# Side-chain substitutions in a minibinder against the 4-hydroxyphenylacetate decarboxylase small subunit

The site on the small subunit of bacterial 4-hydroxyphenylacetate decarboxylase posed a mixed chemical problem. An exposed strand offered backbone hydrogen bonds, while nonpolar and aromatic side chains lay close to charged ones. A binder covering such a surface has to compensate for the water it displaces from polar groups.

Target sequence: MNLAYRDTREFVPVDADKGLDRLTGAMVSADSLAPAGYTRLPKCKFCSKYLESETNIGTCGASAHEPKFMAYGDMTAVTCEMFAD

Starting minibinder, 73 residues: MEILRRSRDGDRANLRIRILVEDDDGREREVDANLAFVRQGGEWRLHELYSPLPNRNVFRAVARHHDEILRQL

Predicted complex (target, then binder):
Amino acid sequence: MNLAYRDTREFVPVDADKGLDRLTGAMVSADSLAPAGYTRLPKCKFCSKYLESETNIGTCGASAHEPKFMAYGDMTAVTCEMFAD
Amino acid sequence: MEILRRSRDGDRANLRIRILVEDDDGREREVDANLAFVRQGGEWRLHELYSPLPNRNVFRAVARHHDEILRQL
Repeated sequence: MNLAYRDTREFVPVDADKGLDRLTGAMVSADSLAPAGYTRLPKCKFCSKYLESETNIGTCGASAHEPKFMAYGDMTAVTCEMFAD
Repeated sequence: MEILRRSRDGDRANLRIRILVEDDDGREREVDANLAFVRQGGEWRLHELYSPLPNRNVFRAVARHHDEILRQL
């Protein structure tokens, strides 16, 4: 199954709607499908600890604080030590 | 998006920002919001948001600028 470009490690954002495919050099829409075999970028929406309350908005279940941290499903989680698939 | 004020004390940080927020009707309004962050697991996490507009609309705008905002902390 192909990922949207915005969800791949091979996508280099230029603005909110587009960026570069760093393997081909093409300017591509962030919402268009990337080629098969591209790598999924860790994001909160892919994390088992993400608790969605409405579309793309929620909280982080790994929060050590109350109220729990605010989270956005499309937030990158590359450096998040608590990320879990 | 514009950073109006920045403060940081250990594992806590605060930003006051000026940001364009799209309301439910698609109109954009410029608002000032305060963001409170706490560092957990090596990452700055948004803990509180204060704004004169509904939090969901402001948070959506904040999320679009997430990487830019993190660079300011």

Every structure and binding outcome described here was computed rather than measured.

In the starting model, binder strand 4 paired with the target through a backbone hydrogen bond from L46 to target M70. Binder V38, Q40 and H47 met the target loop spanning A62 to F69, while F59 and A63 of binder helix 1 lay against target Y72. Each step modified the best design so far and was judged against it.

## 1. R60L

The R60L variant was predicted to bind more tightly than the starting design and was carried forward. On binder helix 1, arginine had only grazed target I57, whereas leucine packed against both I57 and Y72. Better coverage of this nonpolar patch probably accounted for the gain.

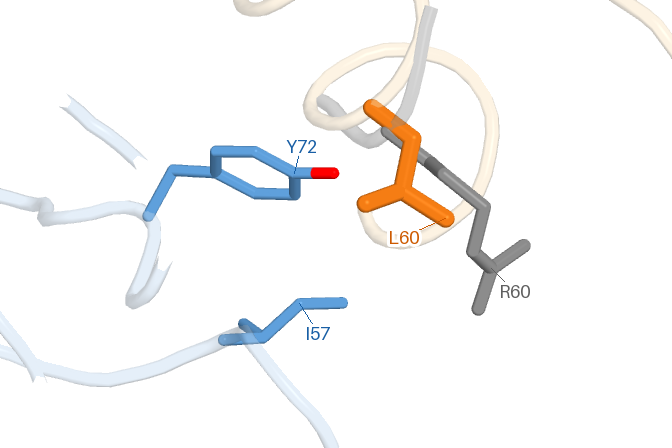
R60L beside target I57 and Y72, with the old side chain in gray, the new one in orange and target residues in blue. Dashes in these pictures mark polar contacts in a single prediction; the text goes by what most predictions agree on, which may be fewer bonds.

## 2. F59L

In the predictions, F59L appeared to compromise binding severely, and it was discarded. The phenylalanine on helix 1 had rested against target I57, M70, A71 and Y72. The variant could not be placed reliably on the target, so its contacts offered no explanation.

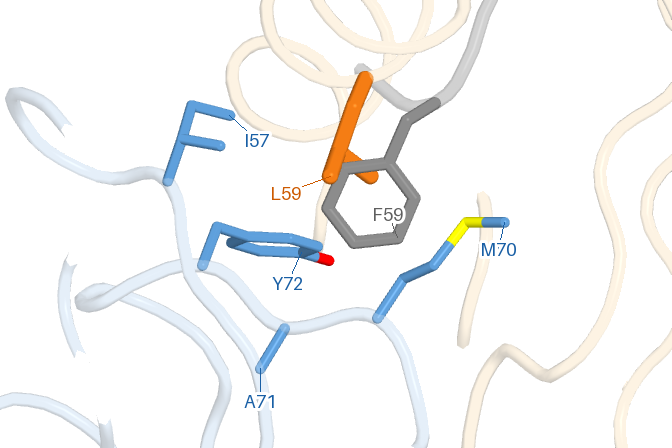
F59L with target I57, M70, A71 and Y72.

## 3. A63M

Modelling suggested that A63M would render the binder more potent, and it was retained. Both alanine and methionine contacted target Y72 from helix 1. The longer, flexible side chain may have covered the aromatic ring more fully, outweighing a lost contact between binder R45 and target M82.

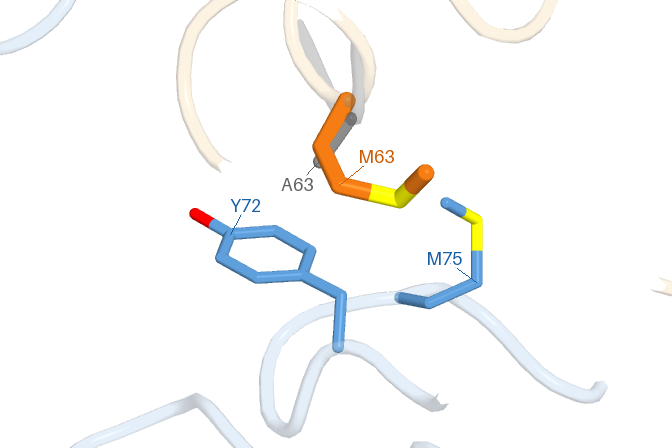
A63M near target Y72 and M75.

## 4. L60I

Adding L60I was expected to weaken binding, so leucine stayed. Isoleucine kept the contact with target I57 but no longer reached Y72. Because the two residues are isomers, shape was the likely cause: isoleucine branches closer to the backbone and presents its bulk differently.

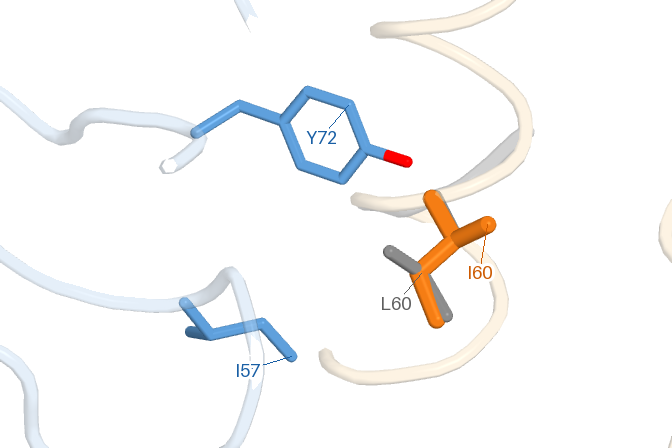
L60I beside target I57 and Y72.

## 5. F59L

F59L, now tested alongside binder M63, pushed predicted binding sharply downward and was rejected. Leucine still touched target I57 and M70 but lost A71 and Y72. In this background, the smaller side chain apparently could not span the surface covered by the phenyl ring.

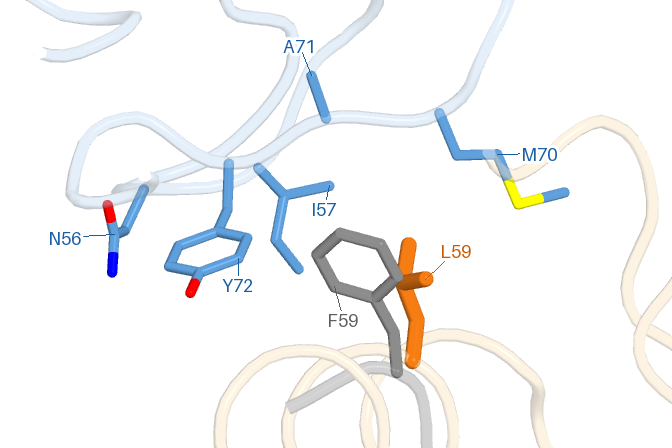
F59L among target N56, I57, M70, A71 and Y72.

## 6. M63Q

M63Q was computed to leave the binder less able to bind, and methionine was kept. Glutamine still contacted target Y72, but binder L60 ceased to do so. A polar amide may have suited this patch less well than a thioether. New contacts from binder H47 to target E66 and from binder E48 to target P67 did not make up the difference.

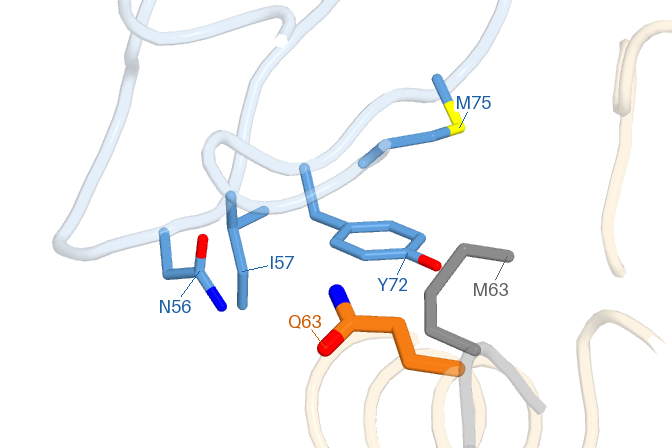
M63Q with target N56, I57, Y72 and M75.

## 7. E43A

The E43A variant was predicted to bind about as well as the best design so far and was not adopted. The glutamate on strand 4 had touched and hydrogen-bonded to target T79, whereas alanine made no persistent contact. Either that interaction was worth little, as is common when water competes for a hydrogen bond, or renewed packing of binder R45 against target M82 offset its loss.

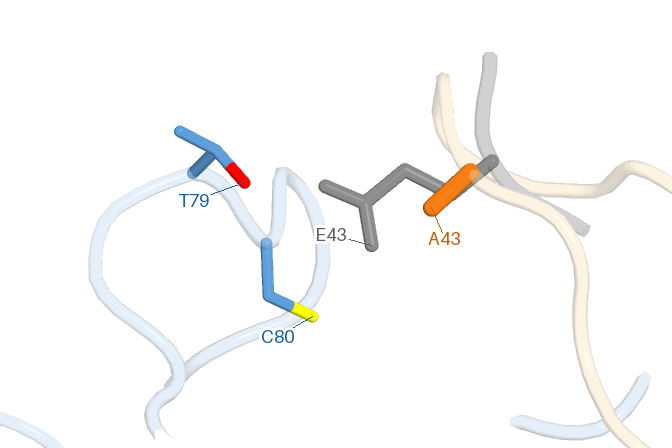
E43A near target T79 and C80.

## 8. G42K/F59L/D67P

In the predictions, G42K/F59L/D67P appeared to boost binding, and all three substitutions were carried forward. In a binder loop, K42 formed a salt bridge with target E81, where glycine had made no lasting contact. Binder L59 again kept target I57 and M70 while losing A71 and Y72. Neither aspartate nor proline at binder loop position 67 engaged the target, but nearby L70 replaced H66 against target M75.

The new charge pair, or a loop reshaped by proline, may have compensated for the smaller residue at position 59. No individual substitution could be credited.

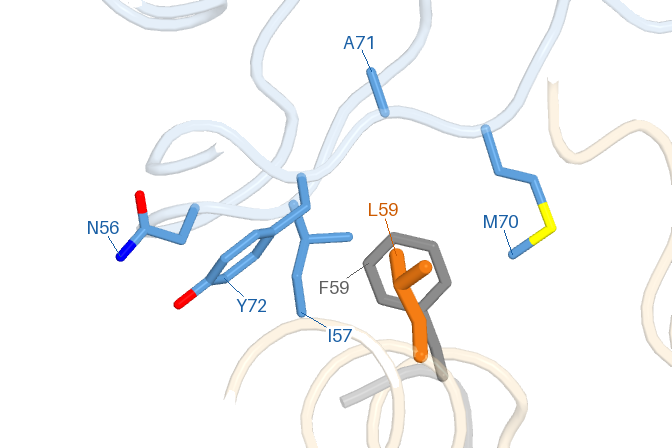
The F59L substitution with target N56, I57, M70, A71 and Y72.

## 9. R56L

Modelling suggested that R56L would render the binder far less potent, and it was dropped. The arginine on helix 1 had formed a salt bridge with target E54 and leaned on I57. Leucine cannot supply that charge, a plausible cause, although the variant yielded no dependable bound structure to inspect.

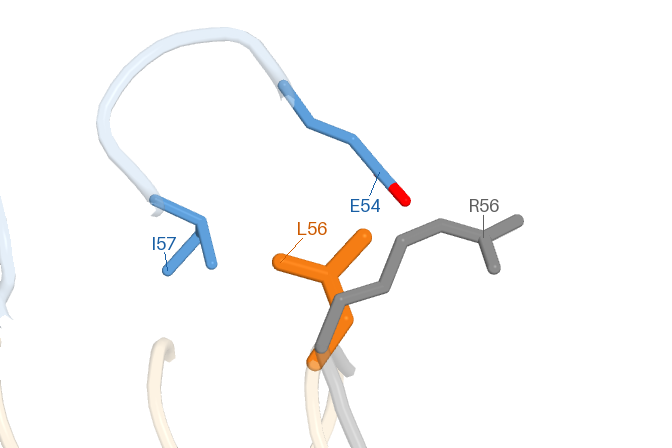
R56L beside target E54 and I57.

## 10. E43Y

Adding E43Y was expected to make binding much weaker, so glutamate stayed. Tyrosine exchanged the interactions with target T79 for packing against M75 and C80 and a hydrogen bond to the T76 backbone. Elsewhere, binder V38 lost target H65, and binder Q40 lost both its hydrogen bond to target A62 and its contact with S63. Since alanine had been tolerated here, the bulky ring probably did harm by displacing the neighboring binder strand.

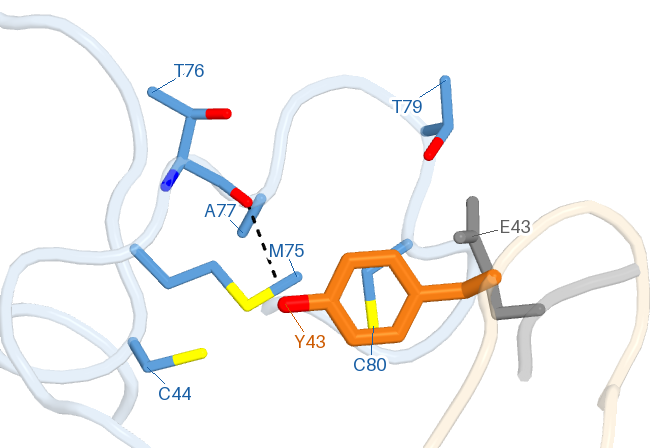
E43Y among target M75, T76, T79 and C80.

## 11. R12Q/E48R/M63R

Together, R12Q/E48R/M63R drove predicted binding steeply downward, and none was kept. On binder strand 2, Q12 lost a marginal contact with target H65. On strand 4, R48 packed against target P67, where glutamate had merely brushed M70. Binder R63 retained target Y72 and added contact with N56 and a salt bridge to D74.

However, binder R56, L60 and L70 lost their packing against target I57, Y72 and M75, respectively. That disruption may have outweighed the new contacts, but it could not be assigned to one substitution.

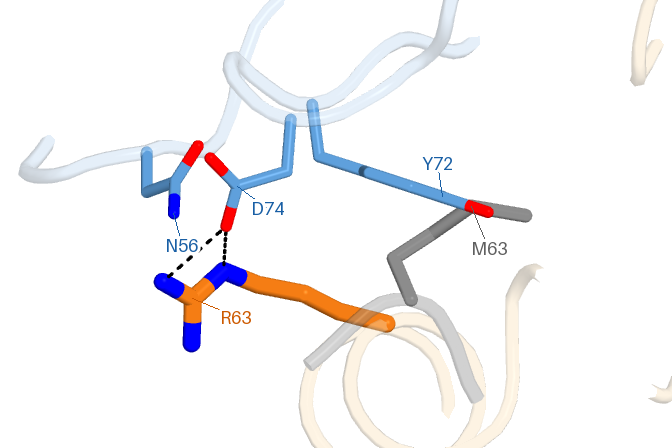
M63R near target N56, Y72 and D74, with the old binder superimposed on the new pose.

## 12. R12S/E43N/L70F

R12S/E43N/L70F was computed to leave the binder about as able to bind as before and was not taken further. Binder S12 made no stable contact, N43 hydrogen-bonded to target E81 and the T79 backbone, and F70 on helix 2 met target M75 as leucine had. Binder K42 and R45 also gained interactions with target E81. The added polar contacts brought no net benefit, although opposing effects could have cancelled.

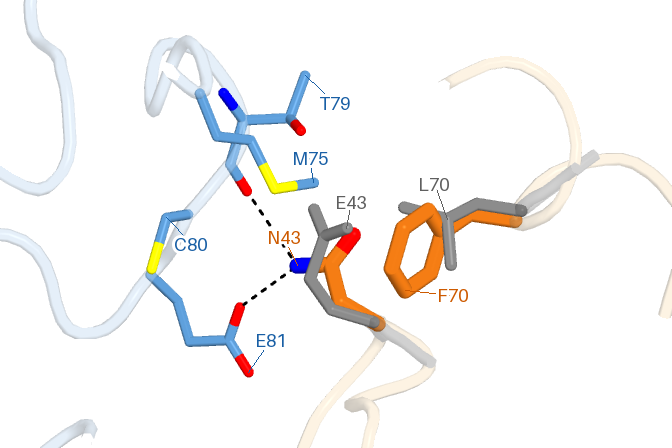
E43N and L70F with target M75, T79, C80 and E81.

## 13. R56K

The R56K variant was predicted to bind about as tightly as the best design so far, and arginine remained. Lysine reproduced both the salt bridge to target E54 and the packing against I57. Taken with R56L, this suggested that the position needed a long, positively charged side chain, with either basic residue sufficing.

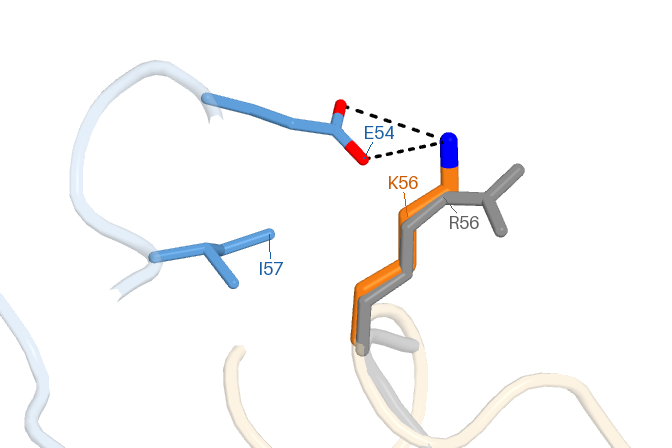
R56K beside target E54 and I57.

## 14. L60R

In the predictions, L60R appeared to strengthen binding, and it was retained, reversing step 1. Arginine gave up leucine's contact with target I57 but kept Y72 and formed a salt bridge with E54. The original arginine had made neither interaction, so the intervening substitutions may have changed what it could reach. In each comparison at this position, the favored residue was the one touching target Y72.

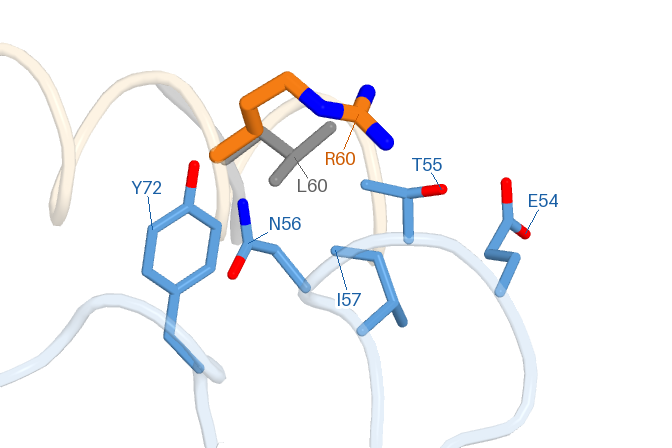
L60R among target E54, T55, N56, I57 and Y72.

## 15. R64N

Modelling suggested that R64N would render the binder much less potent, and it was rejected. The arginine on helix 1 had paired with target D17, despite lying near the like charge of target R6. The shorter, neutral asparagine made no sustained contact. The salt bridge from binder K42 to target E81 and the contacts from binder E43 to target T79 also disappeared, suggesting that R64 helped to orient the whole binder.

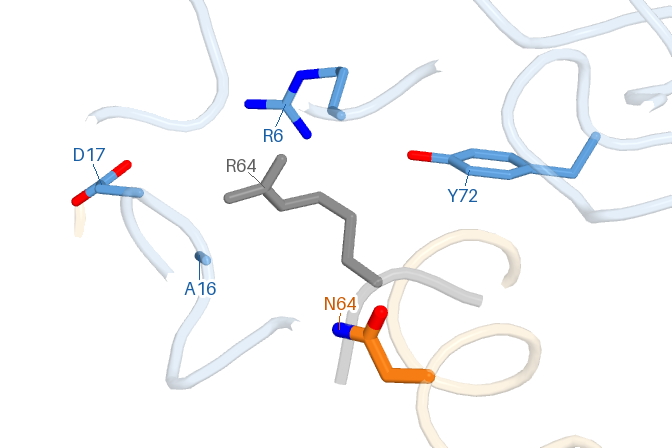
R64N with target R6, A16, D17 and Y72.

## 16. R45W

Adding R45W was expected to weaken binding greatly, so it was set aside. The arginine on strand 4 had lain against target C60 and F69. Tryptophan kept both and added M75, C80 and M82, so the contacts alone did not explain the decline. Loss of positive charge near an acidic part of the target was one possibility.

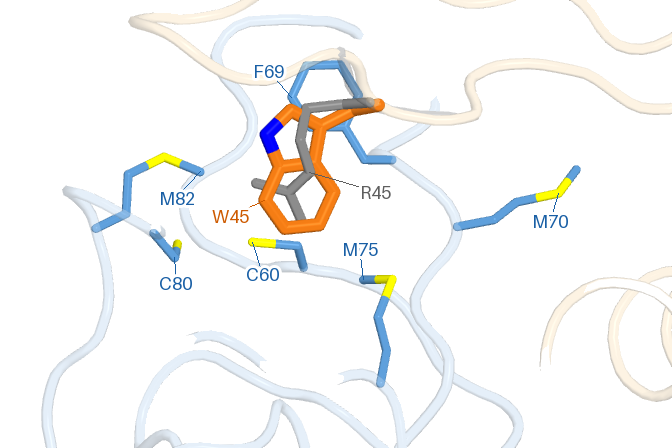
R45W among target C60, F69, M75, C80 and M82.

## 17. R45M

R45M pushed predicted binding far downward and was not kept. Methionine retained target F69 but exchanged C60 for M82, and binder E43 stopped packing against target T79. Both a bulky and a slender nonpolar replacement had therefore fared poorly, pointing to arginine's charge or polarity more than to its size.

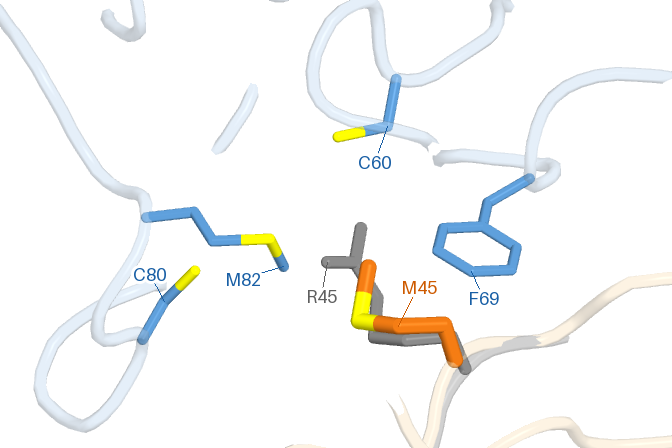
R45M near target C60, F69, C80 and M82.

## Final design and interface preferences

The best design overall came from step 14. It differed from the start by G42K/F59L/A63M/D67P and was predicted to bind far better, with a confidently modelled interface.

Final sequence: MEILRRSRDGDRANLRIRILVEDDDGREREVDANLAFVRQGKEWRLHELYSPLPNRNVLRAVMRHHPEILRQL

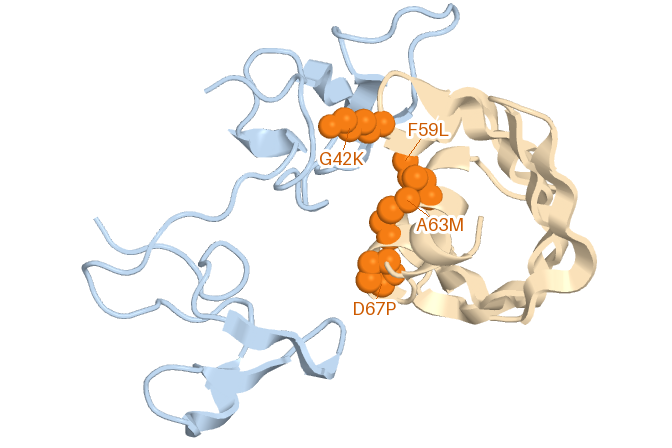
The final complex, with the target in pale blue, the binder in pale orange and side chains that differ from the start as orange spheres.

The predictions favored nonpolar packing bordered by positive charge. Binder L46 paired with the backbone of target M70, binder L49 packed against the same residue, and binder Q40 and H47 hydrogen-bonded to the backbone of the adjacent target loop. These positions were never varied, so their side-chain preferences remained untested.

On binder helix 1, methionine was preferred to alanine or glutamine at position 63, facing target Y72. Position 60 did best with a side chain that also reached this ring, ultimately arginine. Position 59 supplied hydrophobic packing against target M70, but leucine was accepted in place of phenylalanine only alongside G42K/D67P. Around this patch, the models favored arginine or lysine at binder position 56 for target E54, arginine at 64 for target D17, and arginine at 45 against target C60 and F69. Binder K42 paired with target E81, although its contribution was not isolated.

The predictions argued against the uncharged replacements tried at binder positions 45, 56 and 64, against isoleucine at 60, and against a bulky aromatic ring at the otherwise tolerant position 43. They generally favored preserving existing packing and charge pairs over adding contacts at their expense.